Mutating a minibinder against an actinomycete polyketide cyclase family protein

The target was an Actinomycetes protein of the polyketide cyclase / dehydrase and lipid transport family, possibly a single domain of it. Its site combined largely hydrophobic helices with loops bearing glycines and basic side chains.

Target sequence: MDWAAPTQAERETALPGDDLVAADVVMDRAFDLDAAPDEVWPWLVQLGKRRAGWYLPARVERFVPPSRRALRRIEPRLLEHHVGDVIPDWGGTDATFTLAAIERPSLLLYTSRRGRTELTWCLHLAQHGRGTRVHLRLRLGPVRRRRLARYAGGFFDALTISGLAAGLRERVGG

Starting 81-residue minibinder: DDDDDDIIEAVKKILKFVKSFDNKEDAITVLWVYLKFYLEKKYSKNFFAKLLLDDDDDDDDDEGEKLVIRIFRLILDFIRR

Backbone model:
Amino acid sequence: MDWAAPTQAERETALPGDDLVAADVVMDRAFDLDAAPDEVWPWLVQLGKRRAGWYLPARVERFVPPSRRALRRIEPRLLEHHVGDVIPDWGGTDATFTLAAIERPSLLLYTSRRGRTELTWCLHLAQHGRGTRVHLRLRLGPVRRRRLARYAGGFFDALTISGLAAGLRERVGG
Amino acid sequence: DDDDDDIIEAVKKILKFVKSFDNKEDAITVLWVYLKFYLEKKYSKNFFAKLLLDDDDDDDDDEGEKLVIRIFRLILDFIRR
């Protein structure tokens, strides 16, 4: 497992939303899928709490209660997603994300506020050979406890996205 | 404070449960999923929000930070074994 590590070039590239938050912490994750961006796209559009759920691989998901497992199919009703849509935070309870930009099949950009901290979450898809390179960038600021956010938060982000990548690999093309 | 010790005990229980997993990353992922369920039920808040510590406007709260550090150390110790 590669923990969805980004390349140095990916860490340095500009993505949509980079100018929306003065970020104290930036978390980049990236991974490959063996399907074209158009095939991957609906899986990311439907992603989220009280939507499709958060994808996990079967070897982990067997320990998740059935009612909390993410979909293993595309739900057409969840593909109607427009700028301004508000969805629940997929790791939280009372926080929300707002869709700020969408460009099929390459870009979903969300914004959020957690108290004083503002966040952008960019999901970018690029053609990579016959498949897709997914690049996720979370930007957040201000952050009072930067070391904690950077190291502990970074670790849990890596774990969360690594699980998502594995869960997507099982779903896409299957 | 007694709530913090309850959370730490829950983490230890889950780590004991997943100790037999062949893959440690899978074990920690299961721990993370269960811990999020537990904390969501107990606090009605995203555990990531506690890691960031900026959603609380009066929070010089070393106790929240200490709890997160304790949990993180348990996970790191589990990985190193």
């Amino acid at each position: 497992m590669d923990w969805a590590a980004p390349t140095q070039a990916e860490r340095e590239t500009a993505l949509p939303g980079d100018d929306l938050v003065a970020a104290d912490v930036v978390m980049d994750r990236a991974f490959d899928l063996d399907a074209a961006p158009d095939e991957v796209w609906p899986w990311l559009v439907q992603l989220g709490k009280r939507r499709a759920g958060w994808y996990l691989p079967a070897r982990v998901e067997r320990f998740v209660p059935p009612s909390r497992r993410a979909l293993r199919r595309i739900e057409p009703r969840l593909l109607e997603h427009h700028v301004g849509d508000v969805i629940p935070d997929w790791g939280g309870t009372d926080a929300t994300f707002t869709l700020a930009a969408i460009e099929r099949p390459s870009l979903l950009l969300y914004t959020s506020r957690r108290g004083r901290t503002e966040l952008t979450w960019c999901l970018h898809l690029a053609q990579h050979g016959r498949g897709t390179r997914v690049h996720l960038r979370l930007r957040l600021g201000p952050v009072r406890r930067r070391r904690l956010a950077r190291y502990a938060g970074g670790f849990f982000d890596a774990l969360t996205i690594s699980g998502l990548a594995a869960g997507l690999r099982e779903r896409v093309g299957g | 404070d007694d709530d913090d010790d309850d959370i730490i005990e829950a983490v230890k229980k889950i780590l004991k449960f997943v100790k037999s997993f062949d893959n440690k990353e899978d074990a920690i992922t299961v721990l993370w999923v269960y811990l999020k369920f537990y904390l969501e039920k107990k606090y009605s808040k995203n555990f990531f929000a506690k890691l960031l510590l900026d959603d609380d406007d009066d929070d010089d709260d070393d106790e929240g930070e200490k709890l997160v550090i304790r949990i993180f150390r348990l996970i790191l110790d589990f990985i190193r074994r």

All structures and outcomes here were computed, and none was measured. Each round mutated the best design so far, called the parent sequence.

At the start, the binder's second helix lay against target Val60, Phe63, Phe156 and Leu159. Its fourth helix covered target Leu148, Ala152, Phe155 and Phe156, and acidic binder residues formed salt bridges around these patches.

Round 1 tested F21Y, which was predicted to be severely damaging. Binder Phe21, in a loop, had rested on target Phe63. The mutant could not be placed reliably on the target, so the added hydroxyl's effect could not be traced.

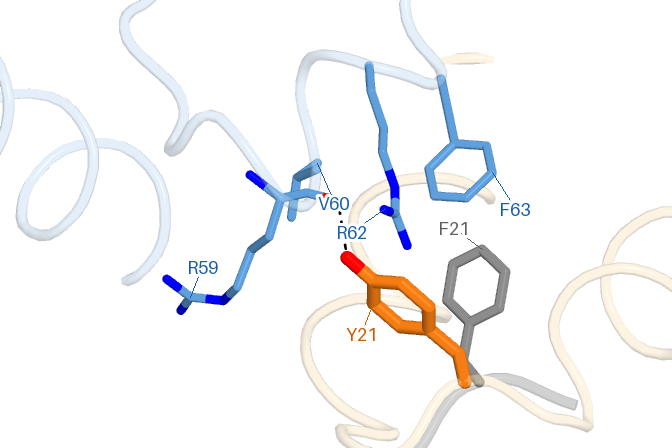
F21Y with target Arg59, Val60, Arg62 and Phe63, showing the old side chain in gray, the new one in orange and target residues in blue. Each close-up shows one of several predicted models, with close polar atoms joined by dashes; the text follows the consensus of the predictions, so the two can differ.

In round 2, V30A underperformed badly in silico. Binder Val30, in the second helix, had nestled against target Val60 and Phe63, and the mutant had no dependable binding mode. Alanine was probably too small to fill that space.

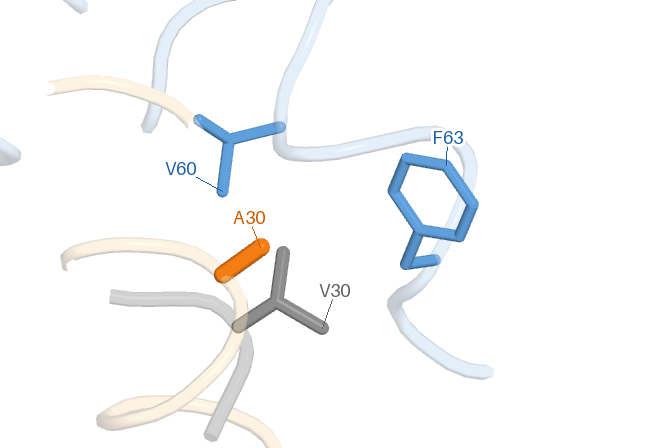
V30A beside target Val60 and Phe63.

Round 3 combined D54S and E65I and was predicted to be deleterious. Binder Asp54, in a loop, had made a salt bridge and a backbone hydrogen bond with target Arg116 and touched Pro142, whereas serine only grazed Arg144. Binder Glu65, in the fourth helix, had paired with target Arg145, and isoleucine found no lasting partner. Removing acids from an arginine-rich surface was a plausible cost, though neither mutation was isolated.

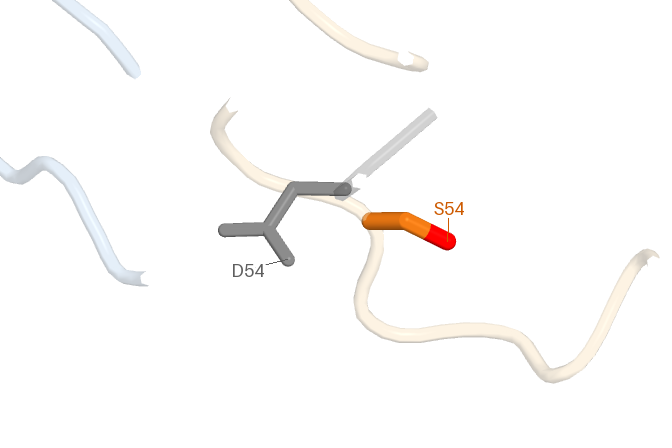
D54S, with the old binder laid onto the new pose and no target residue close enough to draw.

Round 4 introduced D59E and F72Q, which together outperformed the parent sequence in silico by a wide margin. In the binder loop, Asp59 had made a backbone hydrogen bond to target Arg144, while glutamate only brushed Arg144 and Arg145. In the fourth helix, Gln72 kept the phenylalanine's contacts with target Ala152 and Phe155 but, in this model, not Phe156. Binder Val68 reached Phe156 instead, binder Val33 met target Leu56, and binder Ile28 traded target Leu159 for Met1. These contacts did not readily explain so large a gain, and neither mutation could be credited alone. Both were carried forward.

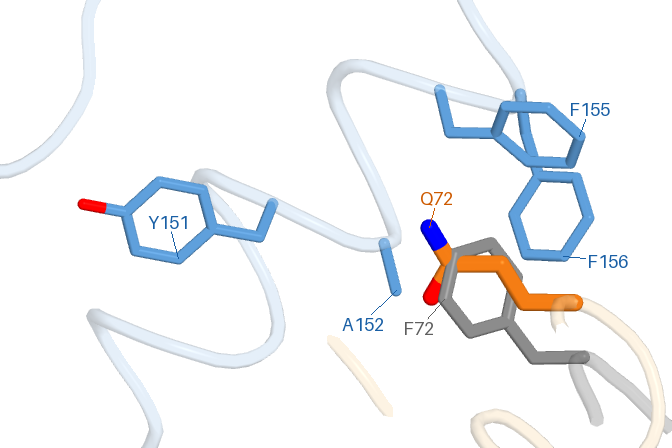
F72Q among target Tyr151, Ala152, Phe155 and Phe156.

Round 5 paired I28M with D55W and was predicted to be strongly deleterious. In the second helix, Met28 lay on target Leu159 instead of Met1. Loop residue Asp55 had lacked a stable partner, and tryptophan merely skimmed target Thr117. The neighboring binder Asp54 lost its salt bridge to target Arg116, so the bulky ring may have disturbed the loop, although the methionine could also have contributed.

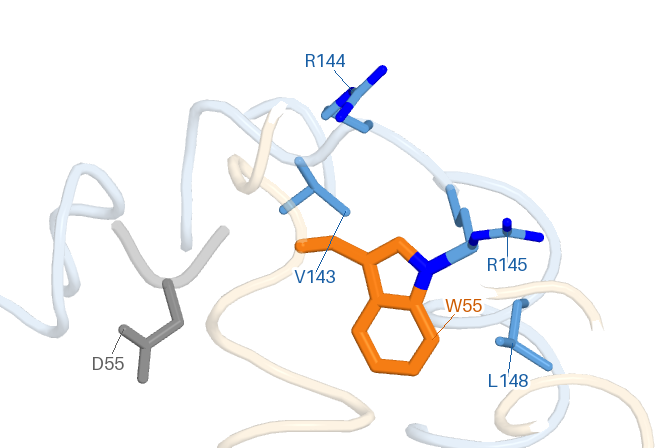
D55W near target Val143, Arg144, Arg145 and Leu148, with the old binder laid onto the new pose.

In round 6, K45E was predicted to be beneficial. Binder Lys45, in a loop, had scarcely reached target Gly91 and Gly92. Glutamate settled against Gly92 and formed a salt bridge with target Lys49, which gave up its pairing with binder Glu40. Replacing a like charge with an opposite one near Lys49 probably helped. Elsewhere, binder Leu52 moved onto target Ala152 and Gly153, and binder Asp61 paired with target Arg145. K45E joined the parent sequence.

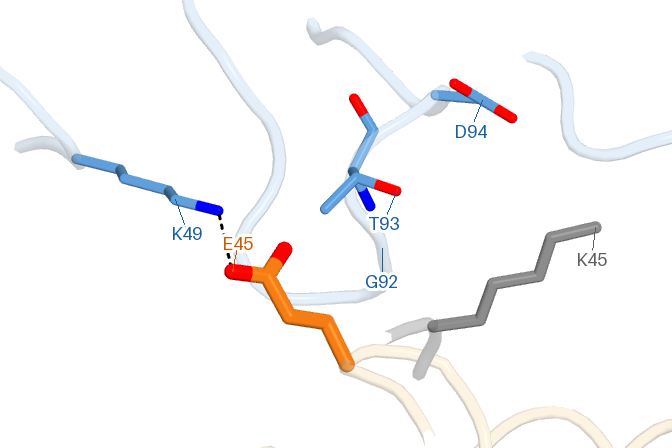
K45E with target Lys49, Gly92, Thr93 and Asp94.

Round 7 applied F21Y to this new parent sequence, and it underperformed in silico. Tyrosine still lay against target Phe63, while binder Ile28 shifted from target Met1 to Leu159. The contacts gave no clear cause, though a hydroxyl may be poorly accommodated at this nonpolar patch.

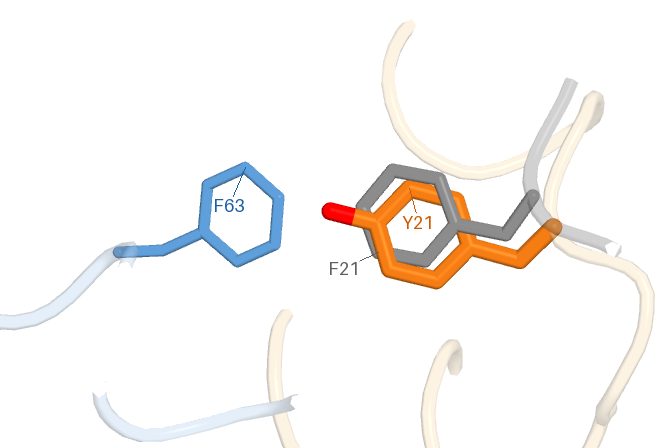
F21Y next to target Phe63.

E25L, in round 8, was predicted to be damaging. Binder Glu25, in the second helix, had touched target Met1, and leucine extended this to Asp2 and Trp3. However, binder Glu45 lost its bridge to target Lys49, and binder Leu52 left target Ala152. Those losses may have outweighed the extra local packing.

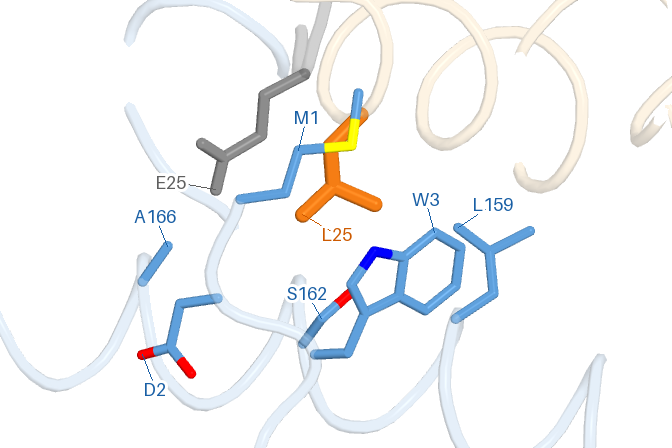
E25L with target Met1, Asp2, Trp3 and Leu159.

Round 9 made L52A, which underperformed in silico. From the third helix, binder Leu52 had covered target Ala152 and Gly153, whereas alanine reached only Ala149. Such small target residues leave room for a large side chain, which alanine presumably could not fill. The bridge from binder Glu45 to target Lys49 also disappeared.

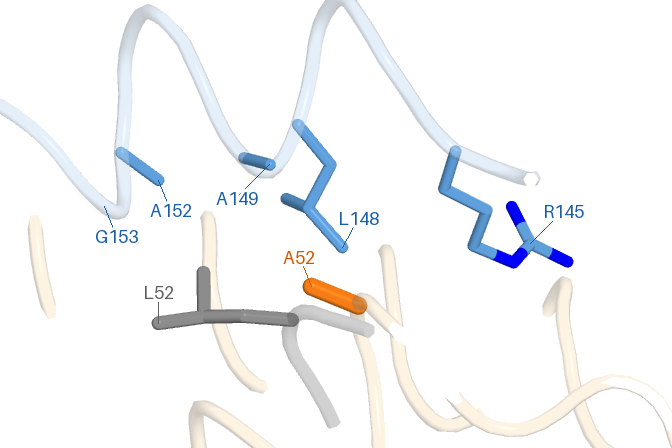
L52A facing target Leu148, Ala149, Ala152 and Gly153.

In round 10, E45S was predicted to be deleterious. Serine lost the salt bridge to target Lys49 and the packing against Gly92, keeping only a faint touch on Gly91. Binder Glu40 resumed pairing with Lys49, apparently without compensating. With both lysine and serine faring worse than glutamate, the negative charge itself seemed to matter.

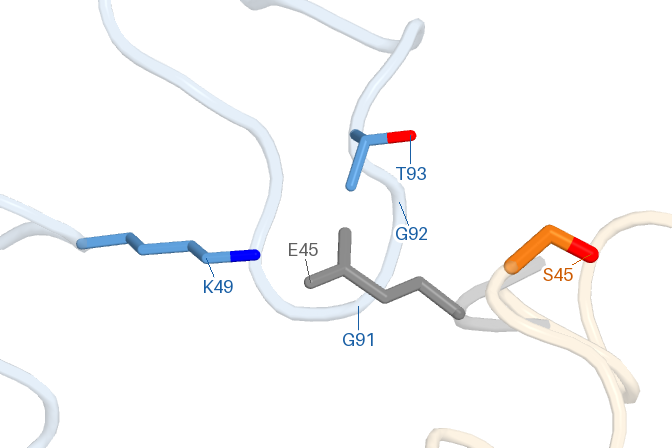
E45S with target Lys49, Gly91, Gly92 and Thr93.

Round 11 joined F21Y to E65V, and the pair underperformed heavily in silico. Binder Tyr21 hardly met target Phe63, and binder Tyr34 lost its hydrogen bond to that residue's backbone. Binder Val65 retained the glutamate's contact with target Leu148 and added Arg145, but offered no complementary charge. The drop exceeded that of F21Y alone on this parent sequence, suggesting a further cost from valine in this combination.

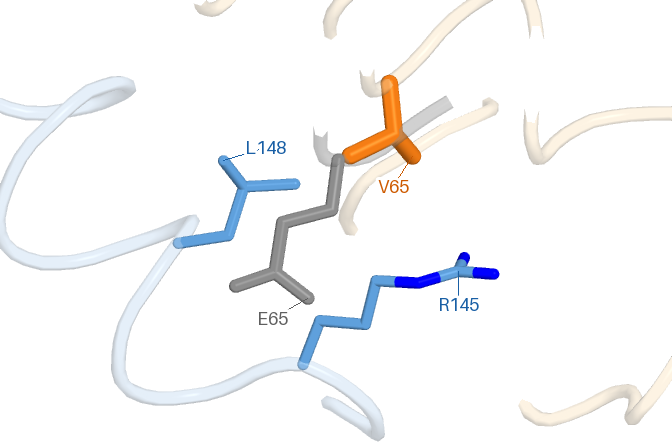
E65V beside target Arg145 and Leu148.

Round 12, F21Y with W32F, was predicted to be severely damaging. Binder Trp32, in the second helix, had lain across target Phe156 and Leu159 and hydrogen bonded to Thr160, while binder Phe21 had touched target Phe63. No credible complex emerged, perhaps because both hydrophobic patches were disturbed at once.

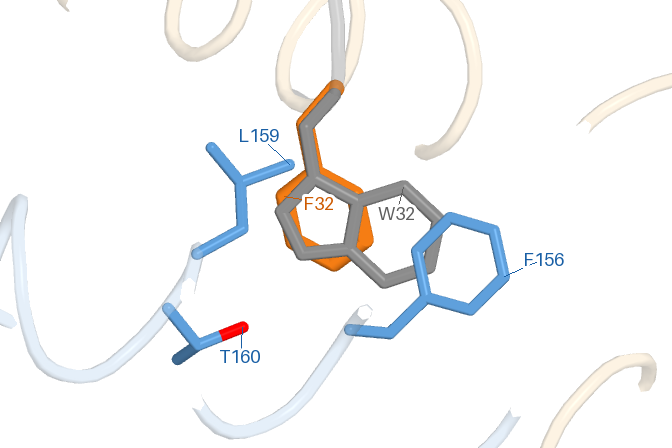
W32F with target Phe156, Leu159 and Thr160.

In round 13, I69L was predicted to be neutral. In the binder's fourth helix, leucine turned a glancing contact with target Leu148 into firmer packing. Either aliphatic shape seemed acceptable, and the parent sequence kept Ile69.

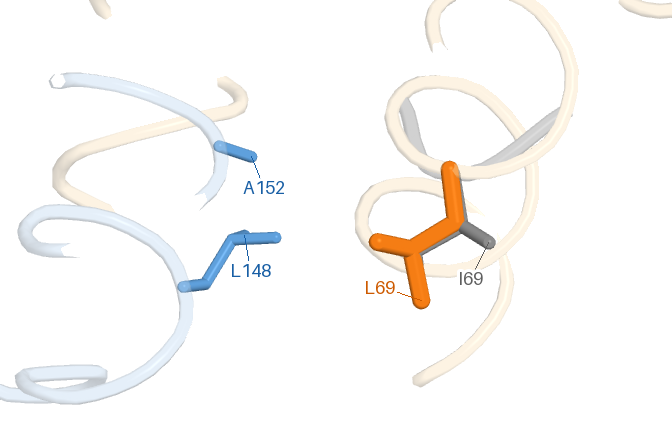
I69L near target Leu148 and Ala152.

F48G followed in round 14 and was predicted to be highly deleterious. Binder Phe48, in the third helix, had pressed against target Phe156, while glycine only grazed Trp90. Binder Glu45, Leu52 and Asp61 also lost interactions. Removing the ring probably left a gap, and glycine may have loosened the helix.

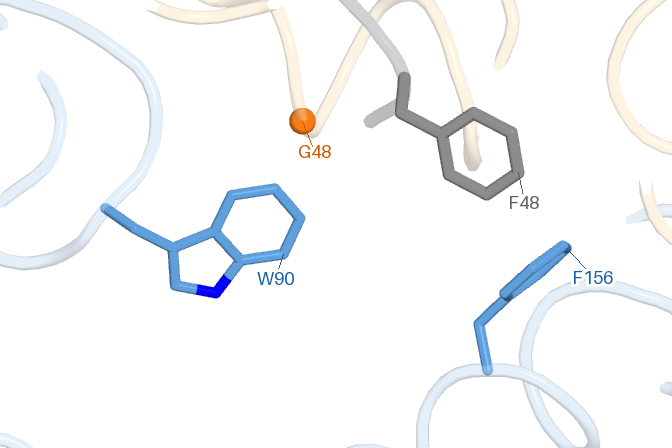
F48G with target Trp90 and Phe156.

Round 15 combined W32F and N46E, which greatly underperformed in silico. Binder Phe32 still touched target Phe156, Leu159 and Thr160 but, lacking the indole NH, made no hydrogen bond to Thr160. In the binder loop, Glu46 held target Gly91 more loosely than asparagine had, and binder Asp61 lost its bonds to target Arg145. Either mutation could have been responsible.

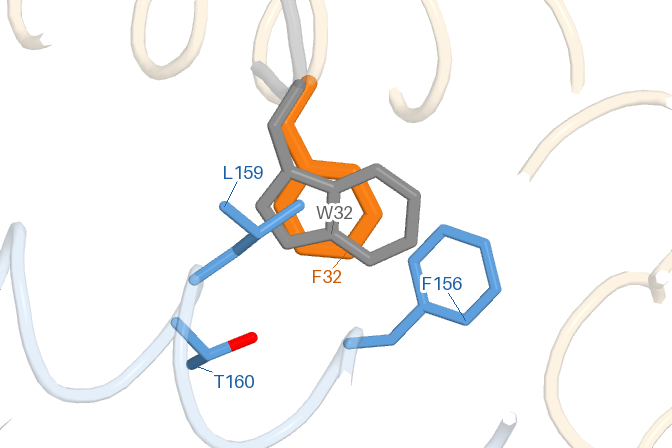
W32F against target Phe156, Leu159 and Thr160.

In round 16, N46Q was predicted to be damaging. Glutamine kept the contact with target Gly91, hydrogen bonded to its backbone and reached Gly92, while binder Gln72 lost a contact with target Phe156 present in the parent sequence. The local contacts did not explain the decline.

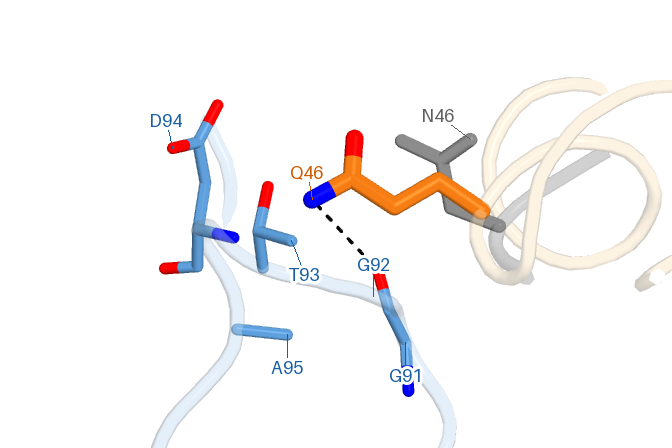
N46Q along target Gly91, Gly92, Thr93, Asp94 and Ala95.

Round 17 tested A49G, which underperformed in silico. Binder Ala49, in the third helix, had only brushed target Arg114, and glycine made no persistent contact. Binder Leu52 slid from target Ala152 and Gly153 to Ala149, and binder Asp61 lost its bridge to target Arg145. Greater helix flexibility was a plausible indirect cause.

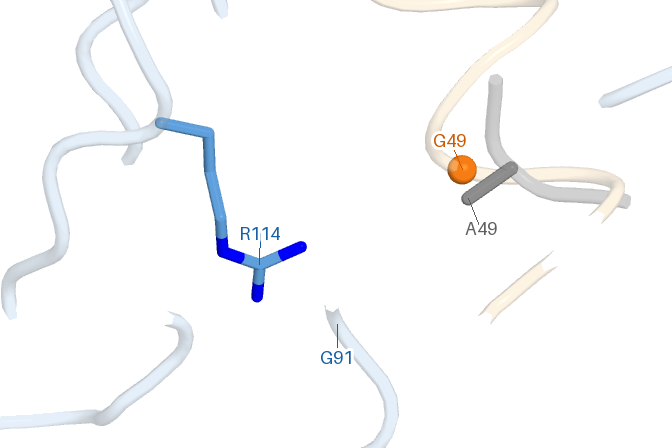
A49G near target Gly91 and Arg114.

The best design overall came from round 6 and carried K45E, D59E and F72Q. It far outperformed the starting design in silico, with a confidently predicted interface.

Final sequence: DDDDDDIIEAVKKILKFVKSFDNKEDAITVLWVYLKFYLEKKYSENFFAKLLLDDDDDEDDDEGEKLVIRIQRLILDFIRR

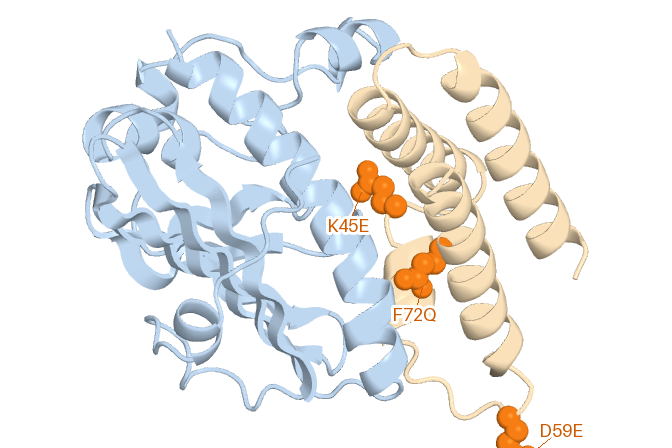
The whole final complex, with the target pale blue, the binder pale orange and the side chains changed by K45E, D59E and F72Q as orange spheres.

The predictions favored a binder covering two hydrophobic patches. Around target Val60 and Phe63, they favored phenylalanine at binder position 21 and valine at 30, supported by Phe17 and a hydrogen bond from Tyr34. Along target Ala152 to Thr160, they favored an aromatic ring at 48, a large aliphatic side chain at 52 and, judging only from paired mutations, a hydrogen-bonding tryptophan at 32. Glutamine at 72 was favored together with glutamate at 59.

Around these patches, the preferred design set acids against basic target residues: most clearly Glu45 against Lys49, but also Asp26 against Arg59, Glu40 against Arg68, and Asp54 and Asp61 against Arg145. The predictions argued against tyrosine at 21, alanine at 30 or 52, glycine at 48 or 49, and removing interface acids. They also favored keeping Glu25 and Asn46, where replacements that touched more of the target still fared worse.